Nanobody design against the cyanophage baseplate Pam3 plug gp18 domain-containing protein

Target, from Bacillota: MFIIPLTTSPNQKFTSTIPVDGKKIKFNFFLRFNTEAKYWVLDIFDSKNDSLIVSVNLVCGSNLLEQYSYLNIGSAYILKVDATLAGDKPNEYNLGTDFLLLWGDTL

Starting nanobody, numbered sequentially along the chain: EVQLVESGGGLVQTGGSLRLSCTASGSLSNFLQMGWYRQVPGTQYELVAGILIDGSTRYEDSVKGRFTISRDNAKNTLYLQMNSLKPEDTGMYYCAGLYLRSLKYSWGQGTQVTVSS

The predicted pose of the binder on its target:
Amino acid sequence: MFIIPLTTSPNQKFTSTIPVDGKKIKFNFFLRFNTEAKYWVLDIFDSKNDSLIVSVNLVCGSNLLEQYSYLNIGSAYILKVDATLAGDKPNEYNLGTDFLLLWGDTL
Amino acid sequence: EVQLVESGGGLVQTGGSLRLSCTASGSLSNFLQMGWYRQVPGTQYELVAGILIDGSTRYEDSVKGRFTISRDNAKNTLYLQMNSLKPEDTGMYYCAGLYLRSLKYSWGQGTQVTVSS
Repeated sequence: MFIIPLTTSPNQKFTSTIPVDGKKIKFNFFLRFNTEAKYWVLDIFDSKNDSLIVSVNLVCGSNLLEQYSYLNIGSAYILKVDATLAGDKPNEYNLGTDFLLLWGDTL
Repeated sequence: EVQLVESGGGLVQTGGSLRLSCTASGSLSNFLQMGWYRQVPGTQYELVAGILIDGSTRYEDSVKGRFTISRDNAKNTLYLQMNSLKPEDTGMYYCAGLYLRSLKYSWGQGTQVTVSS
């Protein structure tokens, strides 16, 4: 499992090289906050900036990549760091602190 | 399902120390997060100390510098070393962890810690 460090900047572009299934995969990420609906949205691109997955809502309770197993890019989760935290999604203030993005091997 | 069993609670005087243990029925590597929680009767649970799967830790401000969370993966056991105990540390202490496959918390039954003046 690999914790992807995130901040609360509402329009983040960043690159991360993630160990998946014994190999390192380089991703380009675009992370944005939807101020109308109050949730974070992630777009995932390959190393050539071709889209892999767009408009992933950052919510707890499931493998974010479950419907994309054919891509062989691993599994991803939003982790609540504290069982007593209210809600199942990060807000504009607590992404990267109370709610973390984890990336792991394929299931 | 995984079971968590706490031990090590008891009565101790102010300034004393206790070490809590939480033994899991399975591998600790199956938890994304584990932690120690406490409850004073009539209050909500609060996270005292947590440890993530990568080994990073966090602490409630009131226990920082006095309590240390650790784990022994070979023994499938989570620990809480509690030093410089104060009467306000009195409460029921629970071990809990977020299980990867279910994405649900598993909770122990708790162990009582009582700190006398």

The structures and binding outcomes described here come from computational prediction, not from measurement.

1. The variant combining Q33→Y, D54→F, L103→H and Y105→K is predicted to be a far worse binder than the starting design, which serves as the reference. It has no reliable pose, so only the original contacts can be described. Q33 in CDR1 lies against target L79 and V81, and D54 in CDR2 against target I3. In CDR3, L103 covers target G61, S62 and Y77, while Y105 meets target K80 and A83. No single replacement can be blamed.

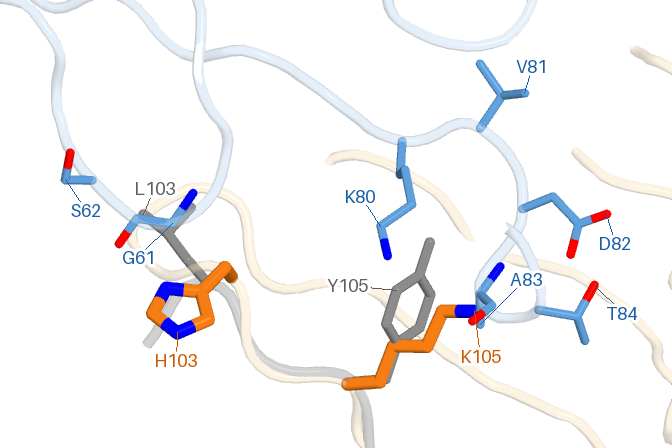
L103→H and Y105→K, overlaid on the reference pose near target G61, S62 and K80 to T84, with old side chains gray, new ones orange and target residues blue. Here and below, any dashes link polar atoms that lie close in one sampled model; the discussion ignores those that don't recur across predictions.

2. Y105→W alone leaves the binder about as sticky toward the target in the model. Tyrosine rests on target A83 and hydrogen-bonds to the backbone of target K80. Tryptophan keeps only the packing, but binder Q33 picks up a bond to that backbone and binder L32 reaches target L79. These gains may offset the loss. The reference keeps Y105.

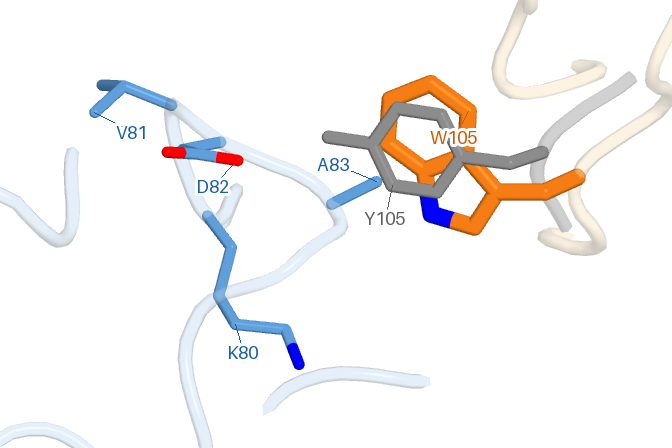
Y105→W beside target K80, V81, D82 and A83.

3. With R58→W, the predicted interface is worse than that of the reference. This CDR2 arginine lies against target V81 and hydrogen-bonds to the backbone of target T97, whereas tryptophan makes no stable contact. A bulky, rigid ring seems poorly suited to a place that a slender, flexible side chain can reach. R58 stays.

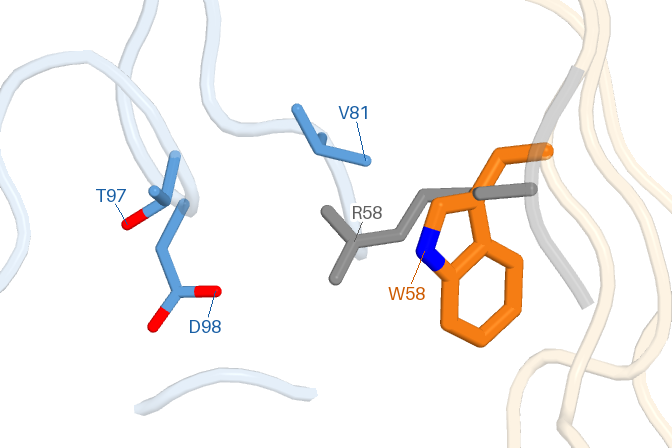
R58→W with target V81, T97 and D98.

4. For the D54→N variant, predicted binding is essentially unchanged. Both side chains lie against target I3, and they have nearly the same shape. The negative charge therefore appears to matter little beside this nonpolar residue. The reference retains D54.

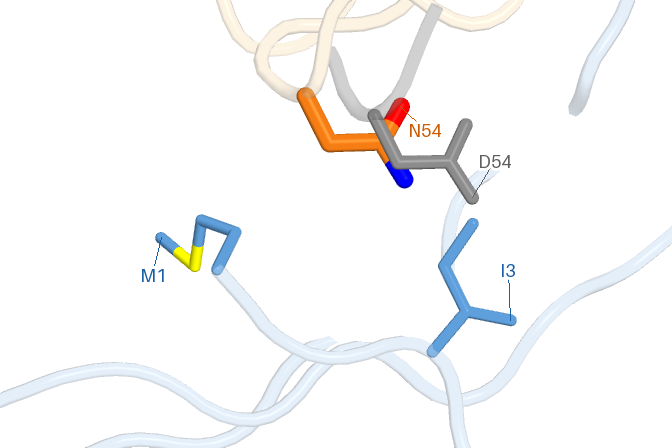
D54→N near target M1 and I3.

5. The L98→D variant is predicted to bind worse than the reference. This CDR3 position only grazes target L79, with either side chain, so the contacts alone do not explain the decline. One possibility is that a carboxylate loses favorable interactions with water beside a leucine that offers nothing in return. The replacement is dropped.

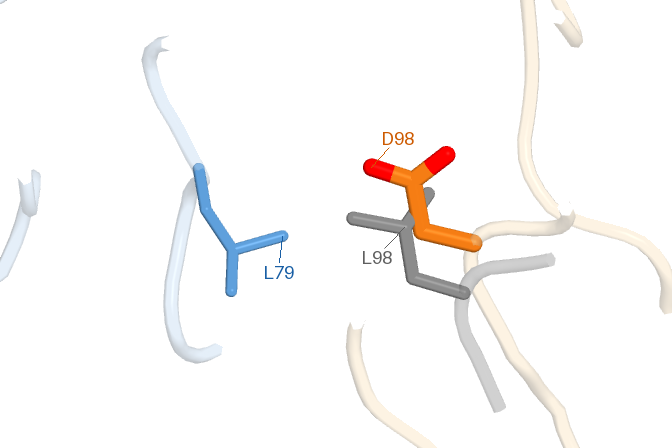
L98→D next to target L79.

6. L32→R renders the binder far less sticky in the prediction, and no dependable pose emerges. In the reference, this CDR1 leucine packs against target M1. Arginine puts a long, charged side chain into a nonpolar contact, which plausibly disrupts the fit. That one replacement has so large an effect marks the position as sensitive, and L32 is kept.

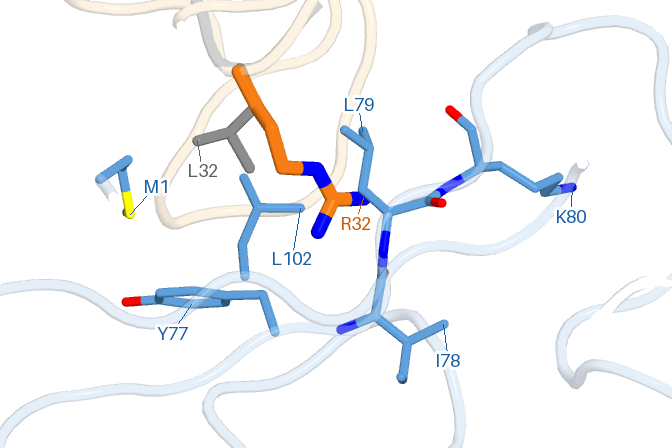
L32→R, overlaid on the reference pose, with target M1, Y77, L79 and L102.

7. The modelled interface with L100→F is about equal to that of the reference. Leucine at this CDR3 position contacts target M1 and Y77, and phenylalanine contacts the same pair. The ring evidently fits, but it finds no new partner. The reference is unchanged.

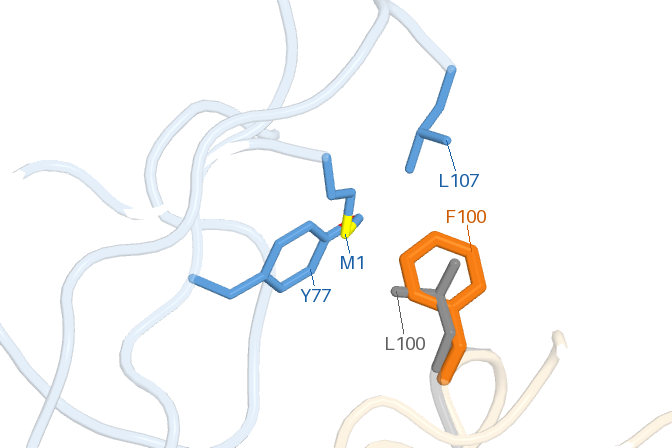
L100→F with target M1, Y77 and L107.

8. For the L103→G variant, predicted binding deteriorates. Leucine spans target G61 and S62 in a loop and target Y77 on a strand, while glycine only brushes G61. Binder L52 gains a contact with target L79, apparently too little to compensate. The lost packing is the likely cost, perhaps along with added flexibility in CDR3. L103 remains.

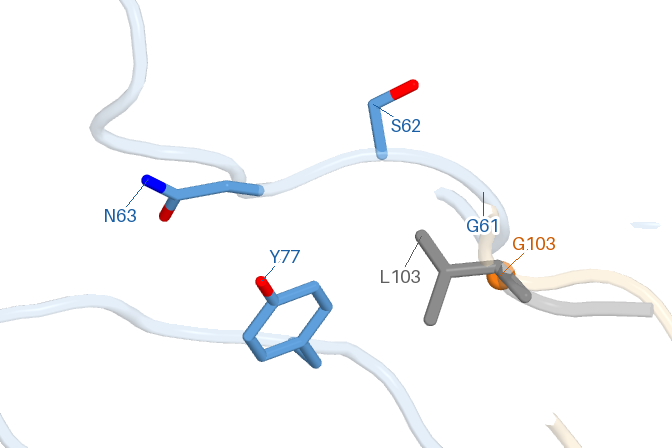
L103→G beside target G61, S62, N63 and Y77.

9. The L100→Q variant is predicted to be about as good a binder as the reference. Glutamine gives up the leucine's packing against target M1 and Y77, making only glancing contact with them and with target L107. Together with the phenylalanine result, this suggests that binder position 100 contributes little despite being in the interface. The leucine is retained.

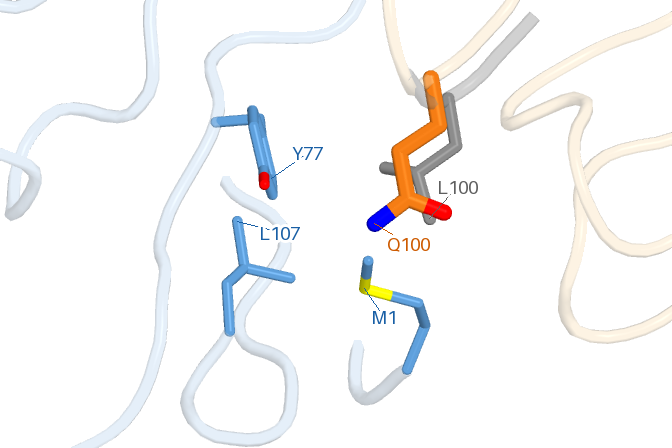
L100→Q with target M1, Y77 and L107.

10. In the model, Y105→H makes the binder neither more nor less sticky. Histidine preserves the packing on target A83 and loses the hydrogen bond to the backbone of target K80. Three different rings now perform alike here, which suggests that a flat side chain over A83 is enough and the bond is dispensable. The reference keeps its tyrosine.

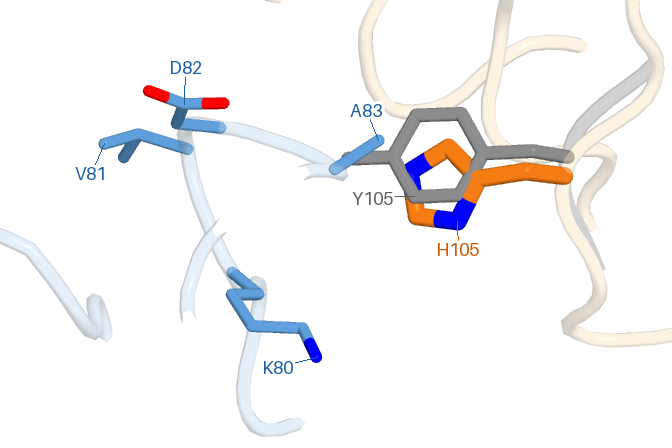
Y105→H beside target K80, V81, D82 and A83.

11. With I53→F, S56→V, R58→W and L100→P together, the predicted interface is far worse than that of the reference, and the pose is unreliable. Originally, I53 and S56 in CDR2 respectively contact target M1 and graze target I3. R58→W is already unfavorable alone, and proline may distort CDR3 where L100 meets target M1 and Y77, but this variant cannot separate the effects. The set is discarded.

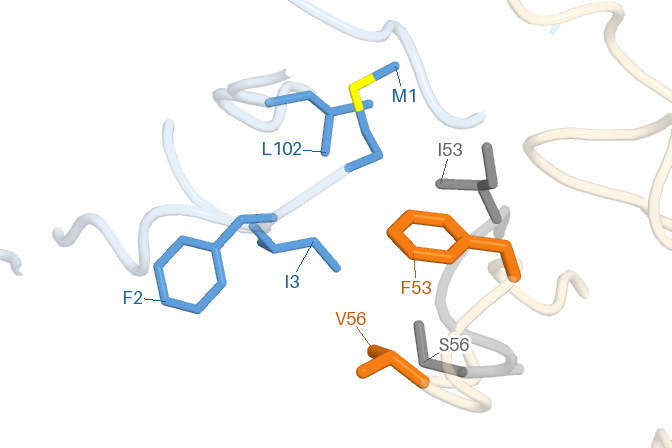
I53→F and S56→V near target M1, F2, I3 and L102.

12. For the variant with L32→M, D54→T, R58→Q and Y105→F, predicted binding deteriorates sharply. The original residues contact target M1, I3, V81 and A83, respectively, and no trustworthy pose shows what the new ones do. The replacements are fairly mild, though glutamine is shorter than arginine and phenylalanine lacks tyrosine's hydroxyl. Small losses may add up, or one may dominate. None is adopted.

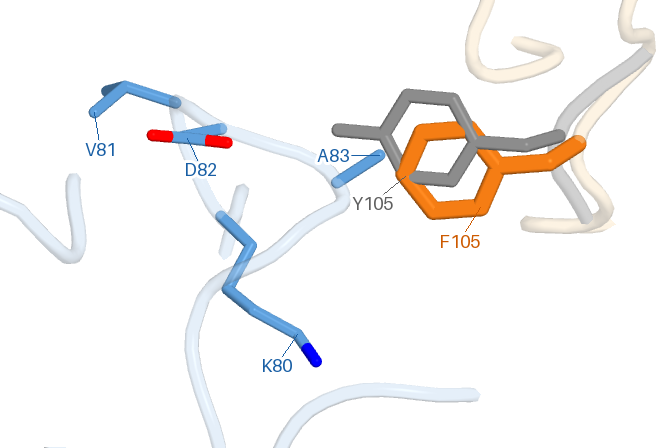
Y105→F, overlaid on the reference pose, with target K80, V81, D82 and A83.

13. The variant carrying L32→M, D54→F, R58→I and Y105→S is predicted to be a far worse binder than the reference, again without a credible pose. Isoleucine cannot reproduce the arginine's side-chain bond to target T97, and serine removes the ring over target A83. L32→M is shared with the previous variant, but it is never tested alone, so the cause remains open. The reference stands.

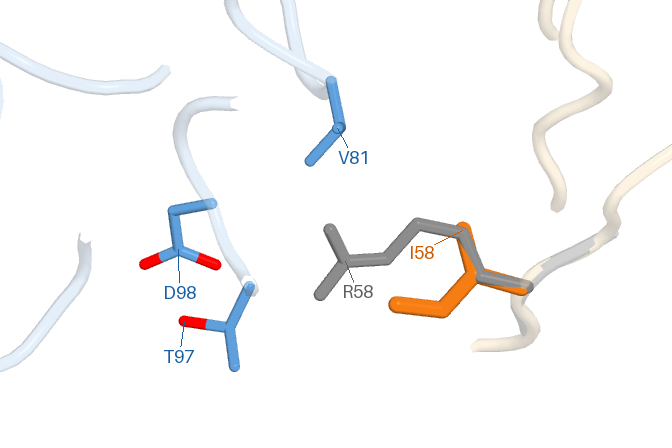
R58→I, overlaid on the reference pose, with target V81, T97 and D98.

14. L52→F renders the binder less sticky in the model. The CDR2 leucine lightly touches target I3, L79 and L100, while phenylalanine packs against target L79, V81 and L100. The closer contact does not explain a worse result, although the ring might crowd the site or shift neighboring binder residues. L52 stays.

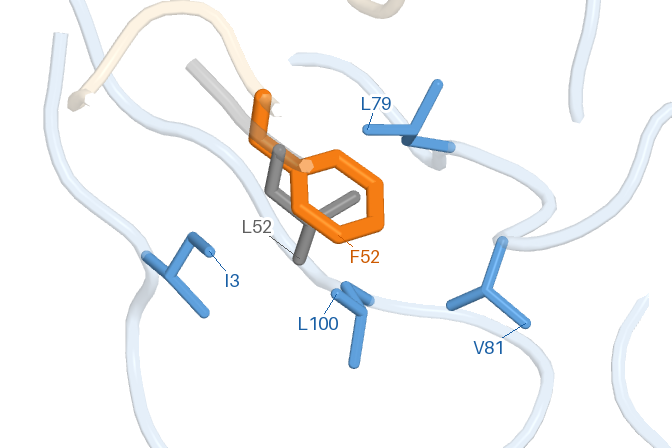
L52→F among target I3, L79, V81 and L100.

15. With I53→F alone, the predicted interface is better than that of the reference. Isoleucine reaches only target M1, whereas phenylalanine also packs against target I3 and L102. The broad ring appears to bridge a hydrophobic patch formed by the start of the target chain and a nearby strand. Its presence in variant 11 thus said little about its own merit. This variant becomes the reference.

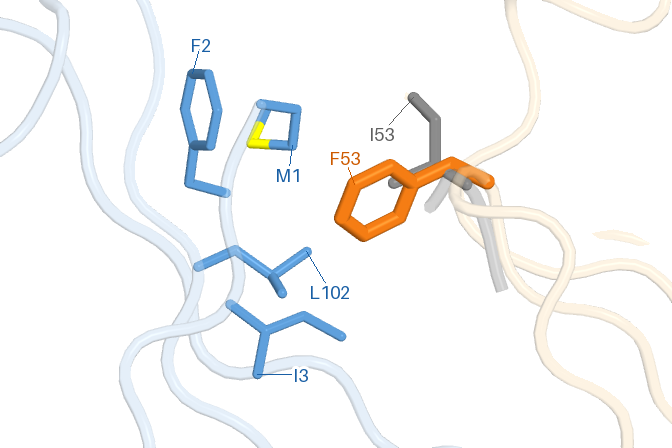
I53→F with target M1, F2, I3 and L102.

16. For the variant with Q33→L, L98→V, L103→V and Y105→V, predicted binding falls far below that of the new reference, with no reliable pose. Leucine cannot make the side-chain hydrogen bond from Q33 to the backbone of target V81. The valines shorten three CDR3 side chains that face target L79, Y77 and A83, respectively. Lost reach is a plausible cause, though no replacement is isolated and none is carried forward.

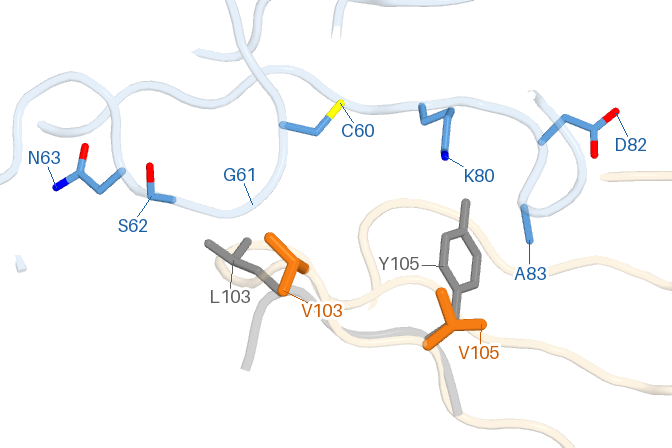
L103→V and Y105→V, overlaid on the reference pose, near target G61, S62, K80, D82 and A83.

17. The Q33→V variant is predicted to be a better binder than the reference. Glutamine packs against target V81 and bonds to its backbone, while valine packs against target L79. Binder L32 and L98 also close onto L79, and binder Y105 gains a bond to the backbone of target D82, although binder L100 loses target Y77. The compact side chain seems to let a hydrophobic cluster form around L79, outweighing the lost bond. The reference now carries V33 and F53.

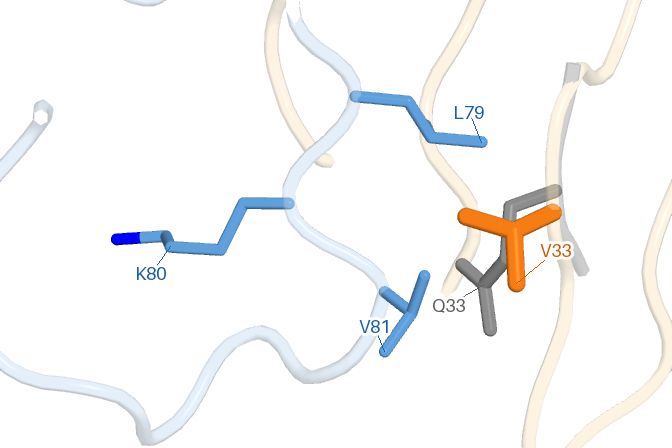
Q33→V beside target L79, K80 and V81.

18. Together, R58→K, L98→Y, S102→T and Y105→W render the binder stickier in the prediction. Y98 keeps the packing on target L79. W105 trades backbone bonds to target K80 and D82 for wider packing across target V81, D82 and A83, and binder L100 regains target Y77. K58 loses the arginine's contacts with target V81 and T97 and its salt bridge to target D98. Binder position 102 makes no stable contact before or after. Broader aromatic packing may explain the gain, but Y105→W was neutral in the starting design and no replacement can be credited alone. All four enter the reference.

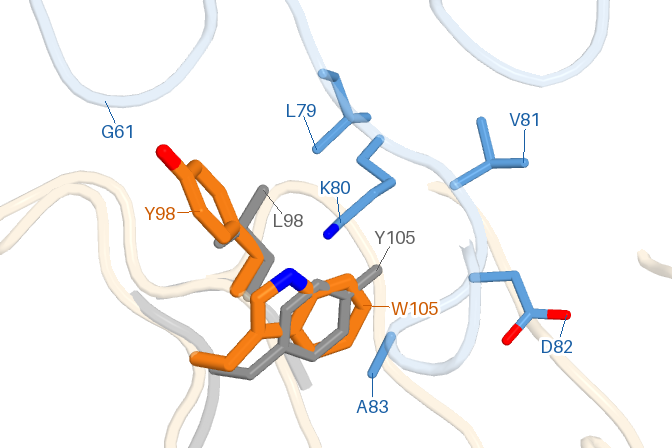
Y105→W and L98→Y with target G61 and L79 to A83.

19. With F53→L, the modelled interface is worse than that of the reference. Leucine keeps target M1 but loses target I3 and L102. Binder L52 and D54 gain contacts with target L100 and I3, respectively, without making up the difference. Like isoleucine, leucine seems too small to span the patch that the ring covers. F53 is retained.

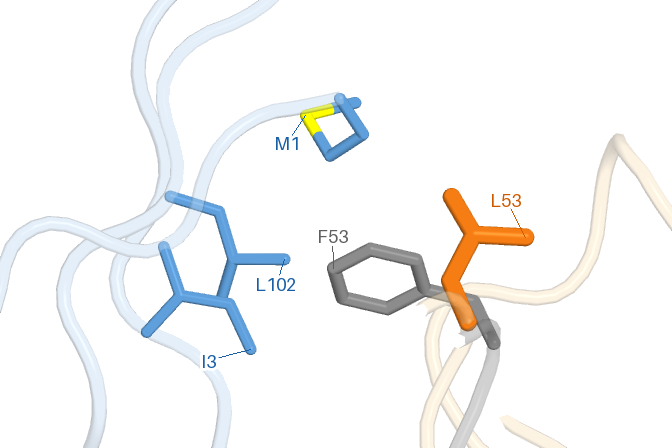
F53→L with target M1, I3 and L102.

The best design overall is variant 18, which carries Q33→V, I53→F, R58→K, L98→Y, S102→T and Y105→W. It is predicted to bind far better than the starting nanobody, and its interface is modelled with confidence.

Final sequence: EVQLVESGGGLVQTGGSLRLSCTASGSLSNFLVMGWYRQVPGTQYELVAGILFDGSTKYEDSVKGRFTISRDNAKNTLYLQMNSLKPEDTGMYYCAGYYLRTLKWSWGQGTQVTVSS

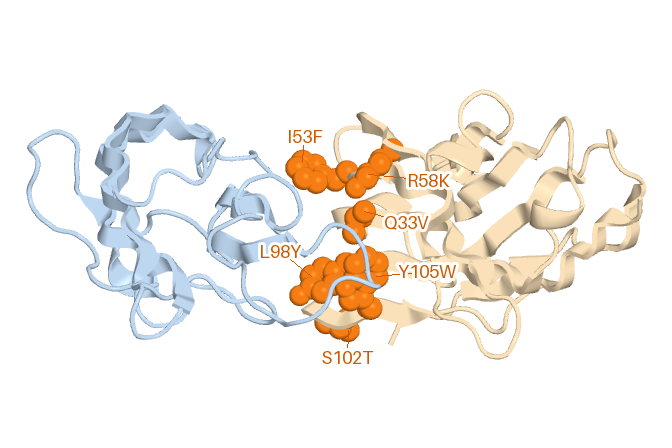
The final complex, with the target pale blue, the binder pale orange and side chains that differ from the start shown as orange spheres.

The predictions favor hydrophobic coverage of target M1, I3, L79 and L102. On the binder, that means phenylalanine at 53 to bridge M1, I3 and L102, a compact valine at 33 against L79, and leucine at 32 across M1, L79 and L102. Leucine or tyrosine at 98 completes the cluster around L79, and leucine at 103 covers target G61, S62 and Y77.

At the target loop from V81 to T84, the predictions favor a ring at binder position 105, with tryptophan in the best design. Binder framework residues Y37, L47 and W107 also contact this loop, and Y37 bonds to the backbone of target A83, but their importance is untested. Binder position 100 accepts phenylalanine or glutamine, and 54 accepts asparagine. The best design does without the original hydrogen bonds from binder positions 33, 58 and 105.

The predictions disfavor charge in the nonpolar cluster, as with binder R32 or D98, and loss of side-chain reach at 53 or 103. Extra bulk is not favored everywhere, since both phenylalanine at 52 and tryptophan at 58 weaken predicted binding.